The starting design is a three-helix minibinder of 86 residues, modelled against a MarR family transcriptional regulator from Actinomycetes.

Target: MRRSRSATVGRSSAGLSMAQLALLDPLADDVTGDGLPVGKLAAHADVSVPTATRMLKQLEANGVVTRRRSAQDERQVLIRLTEDGSSRLAAMRTELRARQSRVLSRFTPQERRALAAQLHQLAGLITDTTPGSER

Starting binder: MKKKYTFKEVMIYEFYLSFKLNLLKELAKDGEKEEVLKEAKVFIKKLEKQIEELSKSDEYYSKKLEKLFKEFKEEFKELYEEVKSQ

A model of the two together, with the target as the first chain:
Amino acid sequence: MRRSRSATVGRSSAGLSMAQLALLDPLADDVTGDGLPVGKLAAHADVSVPTATRMLKQLEANGVVTRRRSAQDERQVLIRLTEDGSSRLAAMRTELRARQSRVLSRFTPQERRALAAQLHQLAGLITDTTPGSER
Amino acid sequence: MKKKYTFKEVMIYEFYLSFKLNLLKELAKDGEKEEVLKEAKVFIKKLEKQIEELSKSDEYYSKKLEKLFKEFKEEFKELYEEVKSQ
Repeated sequence: MRRSRSATVGRSSAGLSMAQLALLDPLADDVTGDGLPVGKLAAHADVSVPTATRMLKQLEANGVVTRRRSAQDERQVLIRLTEDGSSRLAAMRTELRARQSRVLSRFTPQERRALAAQLHQLAGLITDTTPGSER
Repeated sequence: MKKKYTFKEVMIYEFYLSFKLNLLKELAKDGEKEEVLKEAKVFIKKLEKQIEELSKSDEYYSKKLEKLFKEFKEEFKELYEEVKSQ
């Protein structure tokens, strides 16, 4: 019975996939709290509207979001984070930092110095795609 | 100047920033005080430059990166002051 959910390999903390996180990200910054339309979320996540709709239905079933019709346009469905959904996203960031700290504490001082040098090199590769990047 | 960022890129930057911050904290515990101070100081200046460039765009993920870099800049400043006072 529990086949499809347990088979999702790419899930990050709190059981959310990368694609699900991309859909939810704009909602964390929705200052009005009124919600955002599915099409806008799909565009930000670079997925089709049908795919976004299916994923948002799953997220709603899991208590992460709610869906409602817009008061201005009943054909438009607006998506909002629940309090639980918002808390799960915040917890992911805290857990990431704790995990990184734990991993780093298991290295020797010499290994950490080597990592620092490698991280400088990696940062250069990433920032080279940004206008005004050094190197 | 009109680069559009993606969610994946924002996540990569956040991973990098948090990892670098944690690494500098561990280096400080290792006794690498002078290196941490130098690195934090240089990196804060890099963040300030990137924040200035990002502030010129109203693109959605550019604004998210600007906020992220500002938050981490303050954390690196806190680390700098903490280590300096030791």

The binder's first helix supplies most of the interface. Its Phe7 and Met11 rest against the target's Met18 to Asp25, its Ser18 and Asn22 hydrogen-bond to the target's Gln100, and its Phe19 and Leu23 cover a largely nonpolar patch that includes the target's Leu104, Leu115 and Leu119. Acidic binder residues pair with the target's Arg93, Arg97, Arg112 and Arg113. All structures and binding effects described here are computed estimates that await experimental testing. Each trial makes its swaps in the incumbent, the best binder up to that point.

In trial 1, should the binder carry K20F, its predicted affinity rises. Lys20, on the first helix, touches only the target's Leu119, whereas phenylalanine also reaches Ala116. An aromatic ring probably suits this nonpolar surface better than a flexible, charged chain. Elsewhere, the binder's Tyr13 and Val42 gain contacts with the target's Thr127 and His120, while its Lys3 leaves Pro131. The variant becomes the incumbent.

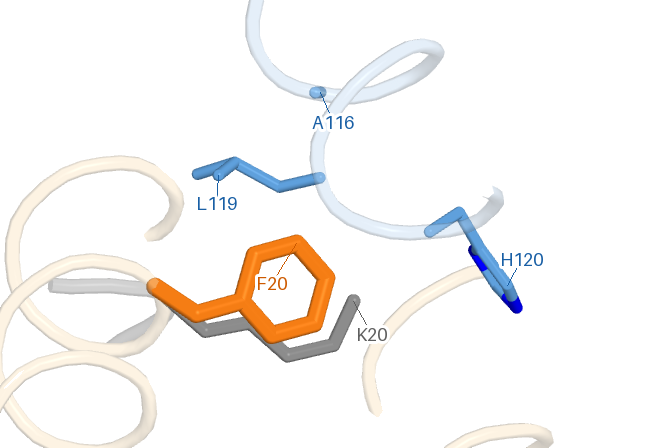
K20F beside the target's Ala116, Leu119 and His120, with the old side chain in gray, the new one in orange and target residues in blue. Each close-up shows one of several predicted models, with close polar atoms joined by dashes; the discussion ignores those that don't recur across predictions.

Given F19V and Y60S in trial 2, the variant is expected to fall far short of the incumbent. No reliable pose emerges, so new contacts cannot be read. The binder's Phe19 normally lies against the target's Gln100, Leu104 and Leu119, and its Tyr60, on the third helix, against Pro26 and His44. Both swaps remove a large ring, and either could be responsible.

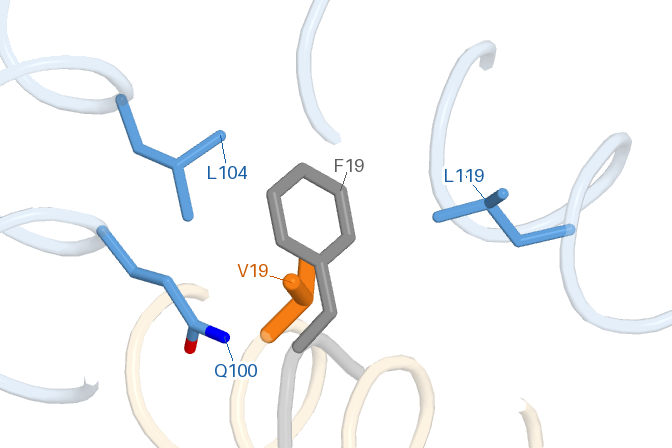
F19V with the target's Gln100, Leu104 and Leu119.

In trial 3, modelled binding after I12L and L21V moves neither up nor down. These first-helix residues only graze the target's Ile126 and Arg97, respectively, and their replacements make no lasting contact. The binder's Ser18 gains the target's Arg97 as its Tyr16 loses Leu119. Such peripheral positions seem to tolerate conservative changes, and the incumbent stays.

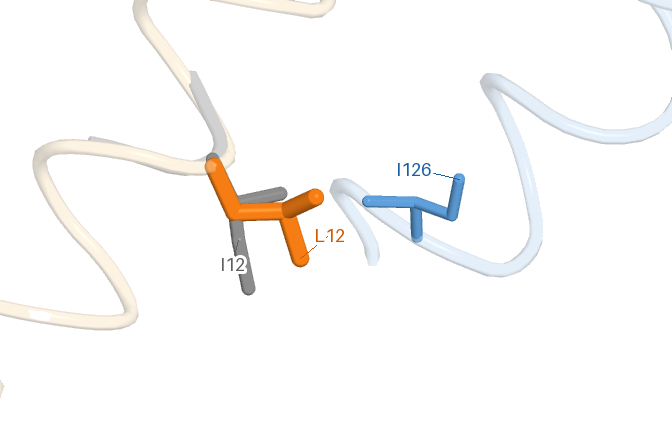
I12L near the target's Ile126.

In trial 4, the binder with K3S, M11I and F19Y is predicted to be much weaker than the incumbent. Its placement is too uncertain to interpret. In the incumbent, the binder's Lys3 brushes the target's Asp128 and its Met11 meets Met18. Tyrosine at position 19 would bring a hydroxyl into a leucine-rich patch, a plausible cost that cannot be separated from the other swaps.

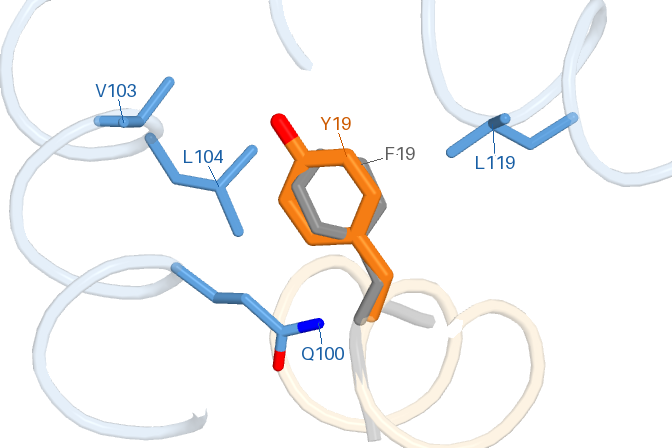
F19Y among the target's Gln100, Val103, Leu104 and Leu119.

Should the binder carry Y16F, L23V and F72H, as in trial 5, its computed affinity holds steady. The binder's Phe16 gives up a hydrogen bond to the backbone of the target's Leu119 but adds contacts with Leu122 and Ile126. Its Val23 trades the target's Arg112 for Leu119, and its His72 hydrogen-bonds to Arg97 where phenylalanine had packed. Gains and losses may cancel, and the set is not kept.

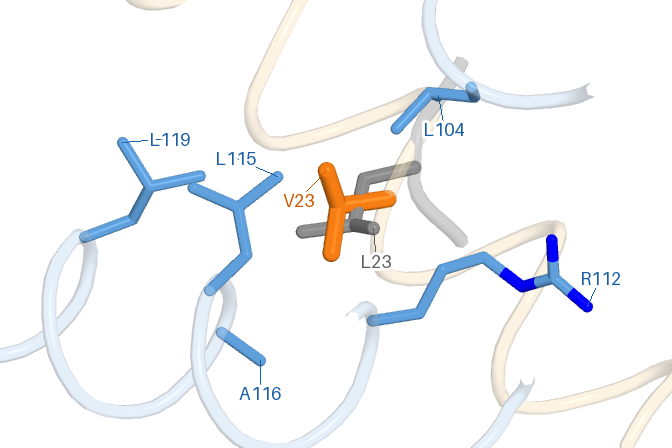
L23V with the target's Leu104, Arg112, Leu115, Ala116 and Leu119.

Given E14D and Y16F in trial 6, the variant is expected to surpass the incumbent. The binder's shorter Asp14 keeps the salt bridge to the target's Arg93, though not the packing against it. Its Phe16 again exchanges a hydrogen bond for broader contact, spanning the target's Leu119, Leu122, Ala123 and Ile126. That nonpolar surface plausibly suits a ring without a hydroxyl, but neither swap is tested alone. Both are carried forward.

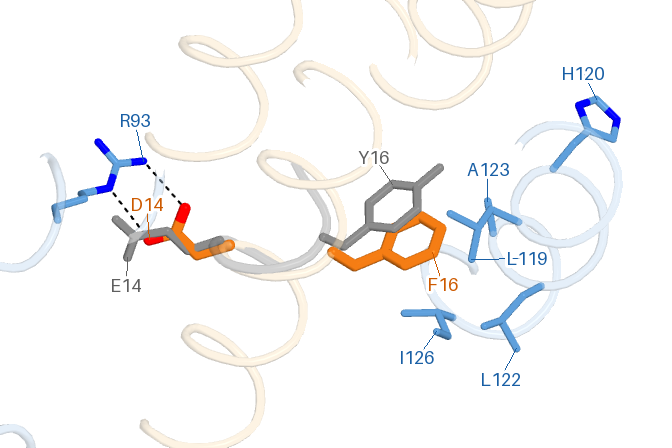
Y16F and E14D with the target's Arg93, Leu119, Leu122, Ala123 and Ile126.

In trial 7, modelled binding after L27I, E32D and E75R moves downward. The binder's Ile27 keeps the target's Arg112 but loses Arg113, and its Asp32, in the adjoining loop, no longer forms a salt bridge with Arg113. On the third helix, Arg75 puts a positive charge beside the target's Arg97, where glutamate had paired with it. Poorer charge matching is a likely cause, and the swaps are dropped.

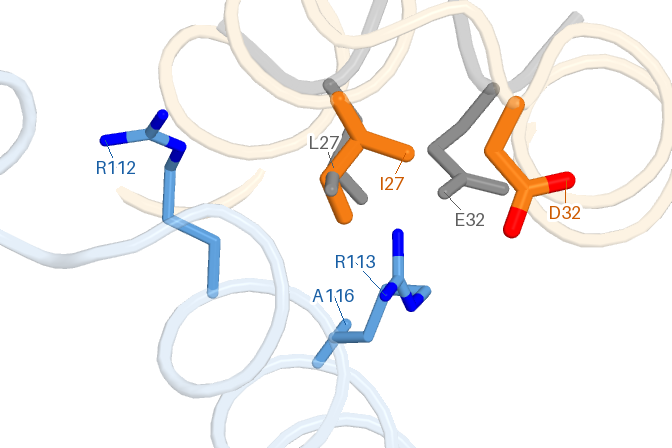
L27I and E32D near the target's Arg112, Arg113 and Ala116.

In trial 8, the binder with Y13R, L27Y and E53V has much lower predicted affinity than the incumbent. Its Arg13 preserves both the packing and the backbone hydrogen bond with the target's Ile126. Its Tyr27 loses the target's Arg112, its Val53 just reaches Thr129, and its Phe19 slips off Leu115. With other contacts gained at the same time, these changes do not explain so large a decline.

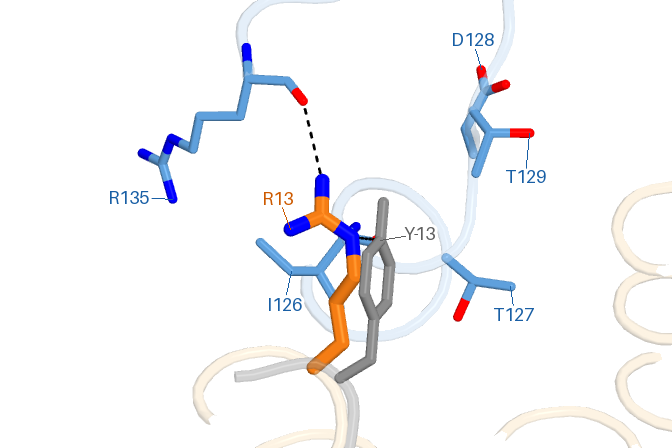
Y13R beside the target's Ile126, Thr127, Asp128 and Thr129.

Should the binder carry L65E, as in trial 9, its predicted affinity falls. Neither residue at this third-helix position has a persistent partner on the target, so contacts offer no explanation. Replacing a leucine with a charged group may disturb the packing of the binder's own helices.

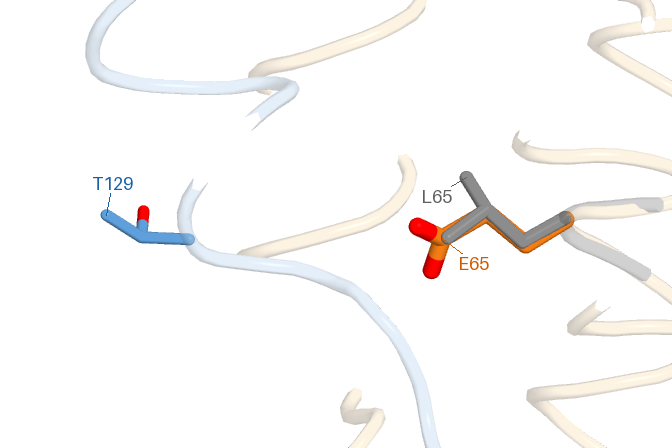
L65E, with the target's Thr129 shown.

Given D30E and E32Q in trial 10, the variant is expected to bind far less well than the incumbent. It has no dependable pose. At the end of the incumbent's first helix, Asp30 touches the target's Pro109 and pairs with Arg112, while the nearby binder residue Glu32 pairs with Arg113. Lengthening one acid and neutralizing the other may unsettle these neighboring salt bridges.

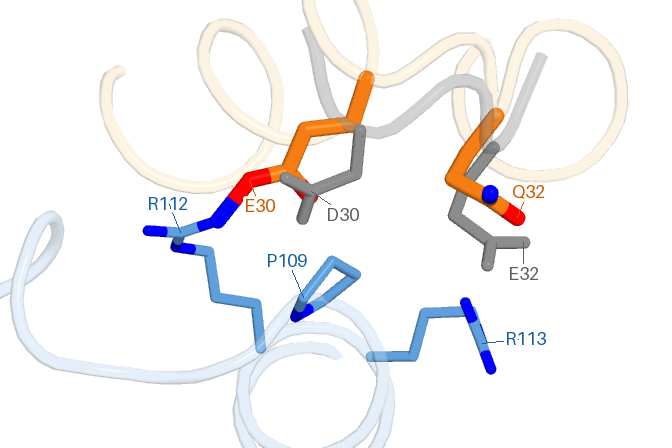
D30E and E32Q with the target's Pro109, Arg112 and Arg113.

In trial 11, modelled binding after N22Y, Y61H and F69E drops sharply. The complex cannot be placed with confidence. The binder's Asn22 normally hydrogen-bonds to the target's Gln100 and the backbone of Arg97, an arrangement a bulky tyrosine is unlikely to reproduce. The binder's Tyr61 only skims the target and its Phe69 has no stable contact, although a charge at 69 could harm the fold.

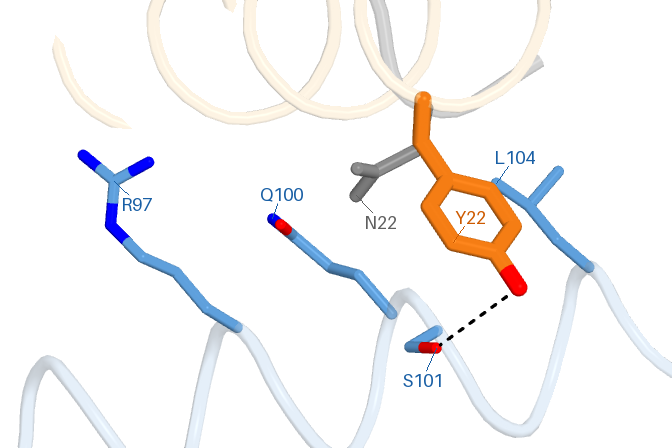
N22Y among the target's Arg97, Gln100, Ser101 and Leu104.

In trial 12, the binder with F7L and F20L is predicted to be weaker than the incumbent. Its Leu7 retains the target's Met18, Leu21 and Ala22 but misses Asp25, and its Leu20 scarcely reaches Leu119. Both sites remain hydrophobic, which suggests that side-chain size matters at one or both.

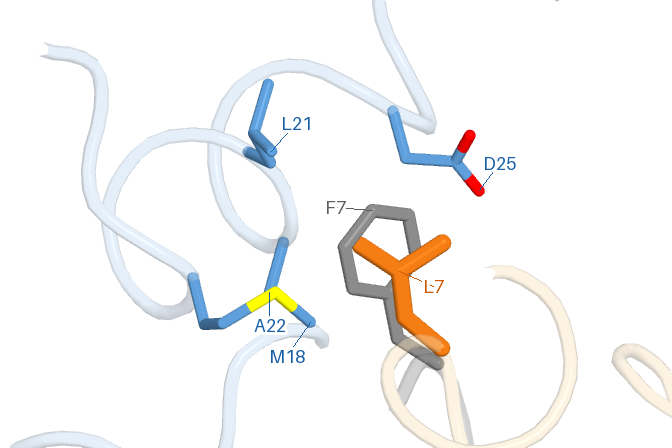
F7L against the target's Met18, Leu21, Ala22 and Asp25.

Should the binder carry S18L and Y61H, as in trial 13, its computed affinity falls steeply. The binder's Leu18 lies against the target's Arg97 and Gln100 but cannot make serine's hydrogen bond to Gln100. Its His61 keeps only a faint contact with the target's His44, and its Phe72 leaves Arg97. A small polar residue may fit position 18 better, though Y61H also appears in trial 11 and could contribute to both declines.

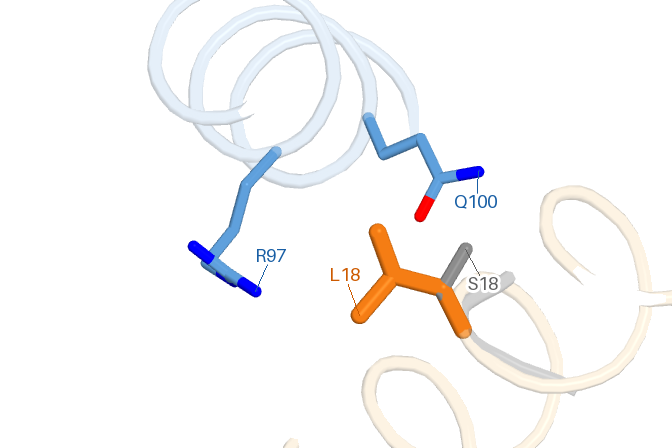
S18L with the target's Arg97 and Gln100.

Given F16V and F20W in trial 14, the variant is expected to fall short of the incumbent. The binder's Val16 loses the target's Leu119 and Leu122, while its Trp20 spreads across Ala116, Leu119, His120 and Ala123. The wider reach of tryptophan may fail to repay the loss at position 16, or may carry a cost of its own.

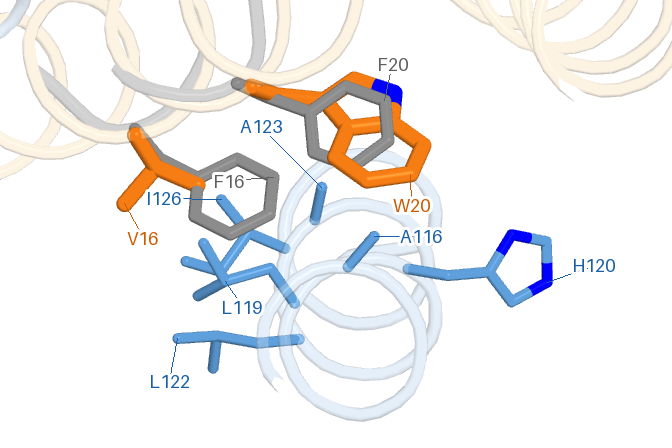
F20W and F16V along the target's Ala116, Leu119, His120, Leu122, Ala123 and Ile126.

In trial 15, modelled binding after E53R and Y61A declines. Position 53, on the second helix, has no regular target contact before or after, and alanine removes the light touch of the binder's Tyr61 on the target's Ala22, Asp25 and His44. The binder's Phe7 also shifts from the target's Met18 and Leu21 toward His44, hinting that Tyr61 helps to position this end of the interface.

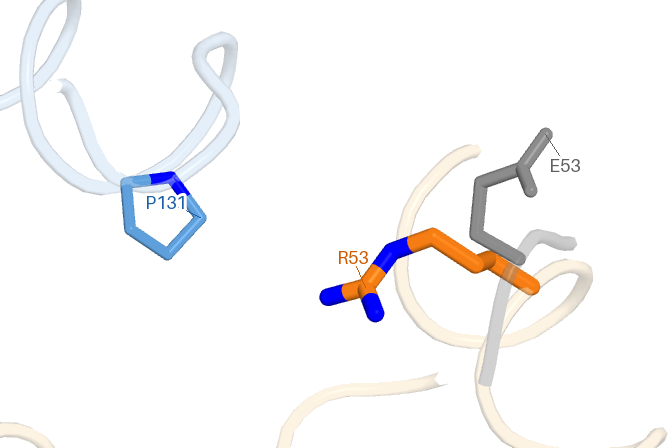
E53R, with the target's Pro131 shown.

In trial 16, the binder with E75Q is predicted to be far weaker than the incumbent. Glutamine is about the size of glutamate but uncharged, and the salt bridge to the target's Arg97 disappears with nothing in its place. This single swap argues for an acid at position 75. The contacts do not explain why the loss exceeds that in trial 7, which includes a charge reversal here.

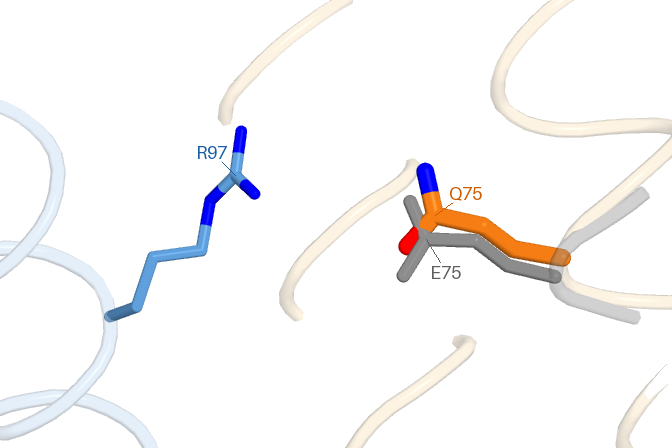
E75Q near the target's Arg97.

Should the binder carry M1Y and F19Q, as in trial 17, its predicted affinity falls greatly. No trustworthy pose is found. The binder's Met1 has no settled contact, whereas its Phe19 sits among the target's Gln100, Leu104, Leu115 and Leu119. Smaller or more polar residues at 19 accompany a large loss every time, suggesting a need for the nonpolar ring, although none is tried alone.

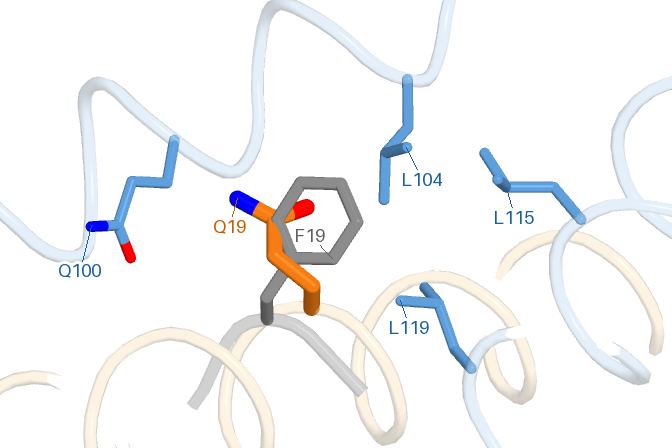
F19Q among the target's Gln100, Leu104, Leu115 and Leu119.

Given S18H, L23Q and K64R in trial 18, the variant is expected to trail the incumbent by a wide margin. Its binding mode is unresolved. Histidine may crowd the site where the binder's Ser18 bonds to the target's Gln100, and glutamine brings polarity to the target's Leu104, Leu115 and Ala116. Arginine keeps the charge but alters the shape of the binder's Lys64, which pairs with the target's Asp25 and Asp29.

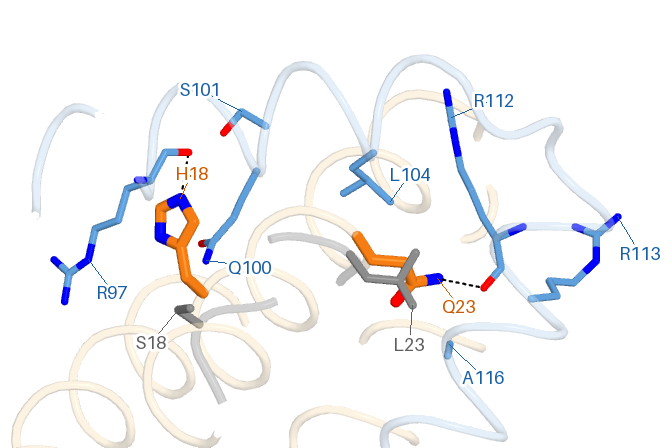
L23Q and S18H with the target's Arg97, Gln100, Leu104, Arg112 and Ala116.

In trial 19, modelled binding after M1G, E26F and V42F moves upward. The binder's Glu26 only leans on the target's Arg112, without a salt bridge, whereas Phe26 adds Ser101, Leu104 and Ser105. Its Phe42 keeps valine's contact with the target's His120, its Gly1 brushes Pro131 and Gly132, and its Phe20 regains Ala116. The added coverage at position 26 is the most visible explanation, but no swap is isolated. All three are kept.

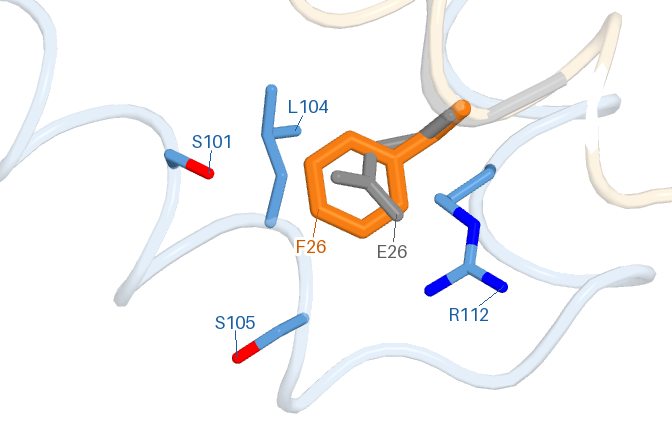
E26F against the target's Ser101, Leu104, Ser105 and Arg112.

This variant is the best overall. It carries M1G, E14D, Y16F, K20F, E26F and V42F, has a confidently modelled interface, and is predicted to bind far better than the starting design.

Final binder: GKKKYTFKEVMIYDFFLSFFLNLLKFLAKDGEKEEVLKEAKFFIKKLEKQIEELSKSDEYYSKKLEKLFKEFKEEFKELYEEVKSQ

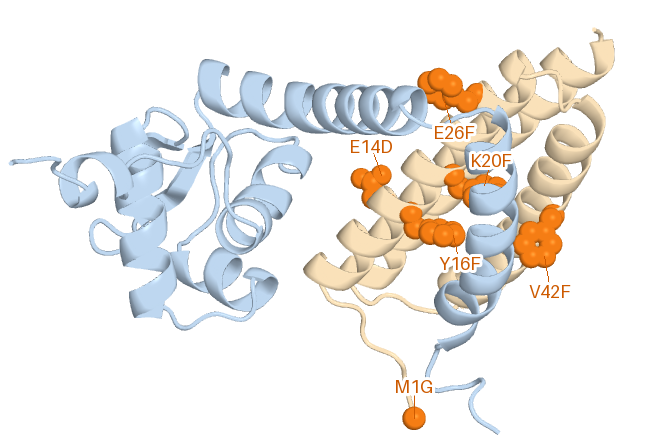
The final complex, with the target in pale blue, the binder in pale orange and side chains that differ from the start as orange spheres.

Against this target, the predictions favor a helix with broad nonpolar coverage of the surface from the target's Leu104 to Ile126. In the best design, phenylalanines at binder positions 16, 19, 20 and 26 provide it together with Leu23, while Phe7 covers the separate patch around the target's Leu21. The polar sites appear to want small hydrogen-bonding residues at binder positions 18 and 22 for the target's Gln100. They also favor acids at 14, 30, 32 and 75 for the target's Arg93, Arg112, Arg113 and Arg97, and the best design retains Lys64 for the target's Asp25 and Asp29.

The predictions disfavor shrinking the contacting rings, adding polarity at 19 or 23, enlarging 18 or 22, removing the paired acids, and putting a charge in place of the binder's Leu65. Only K20F, L65E and E75Q are tested singly, so the other preferences are inferred from combined swaps and modelled contacts.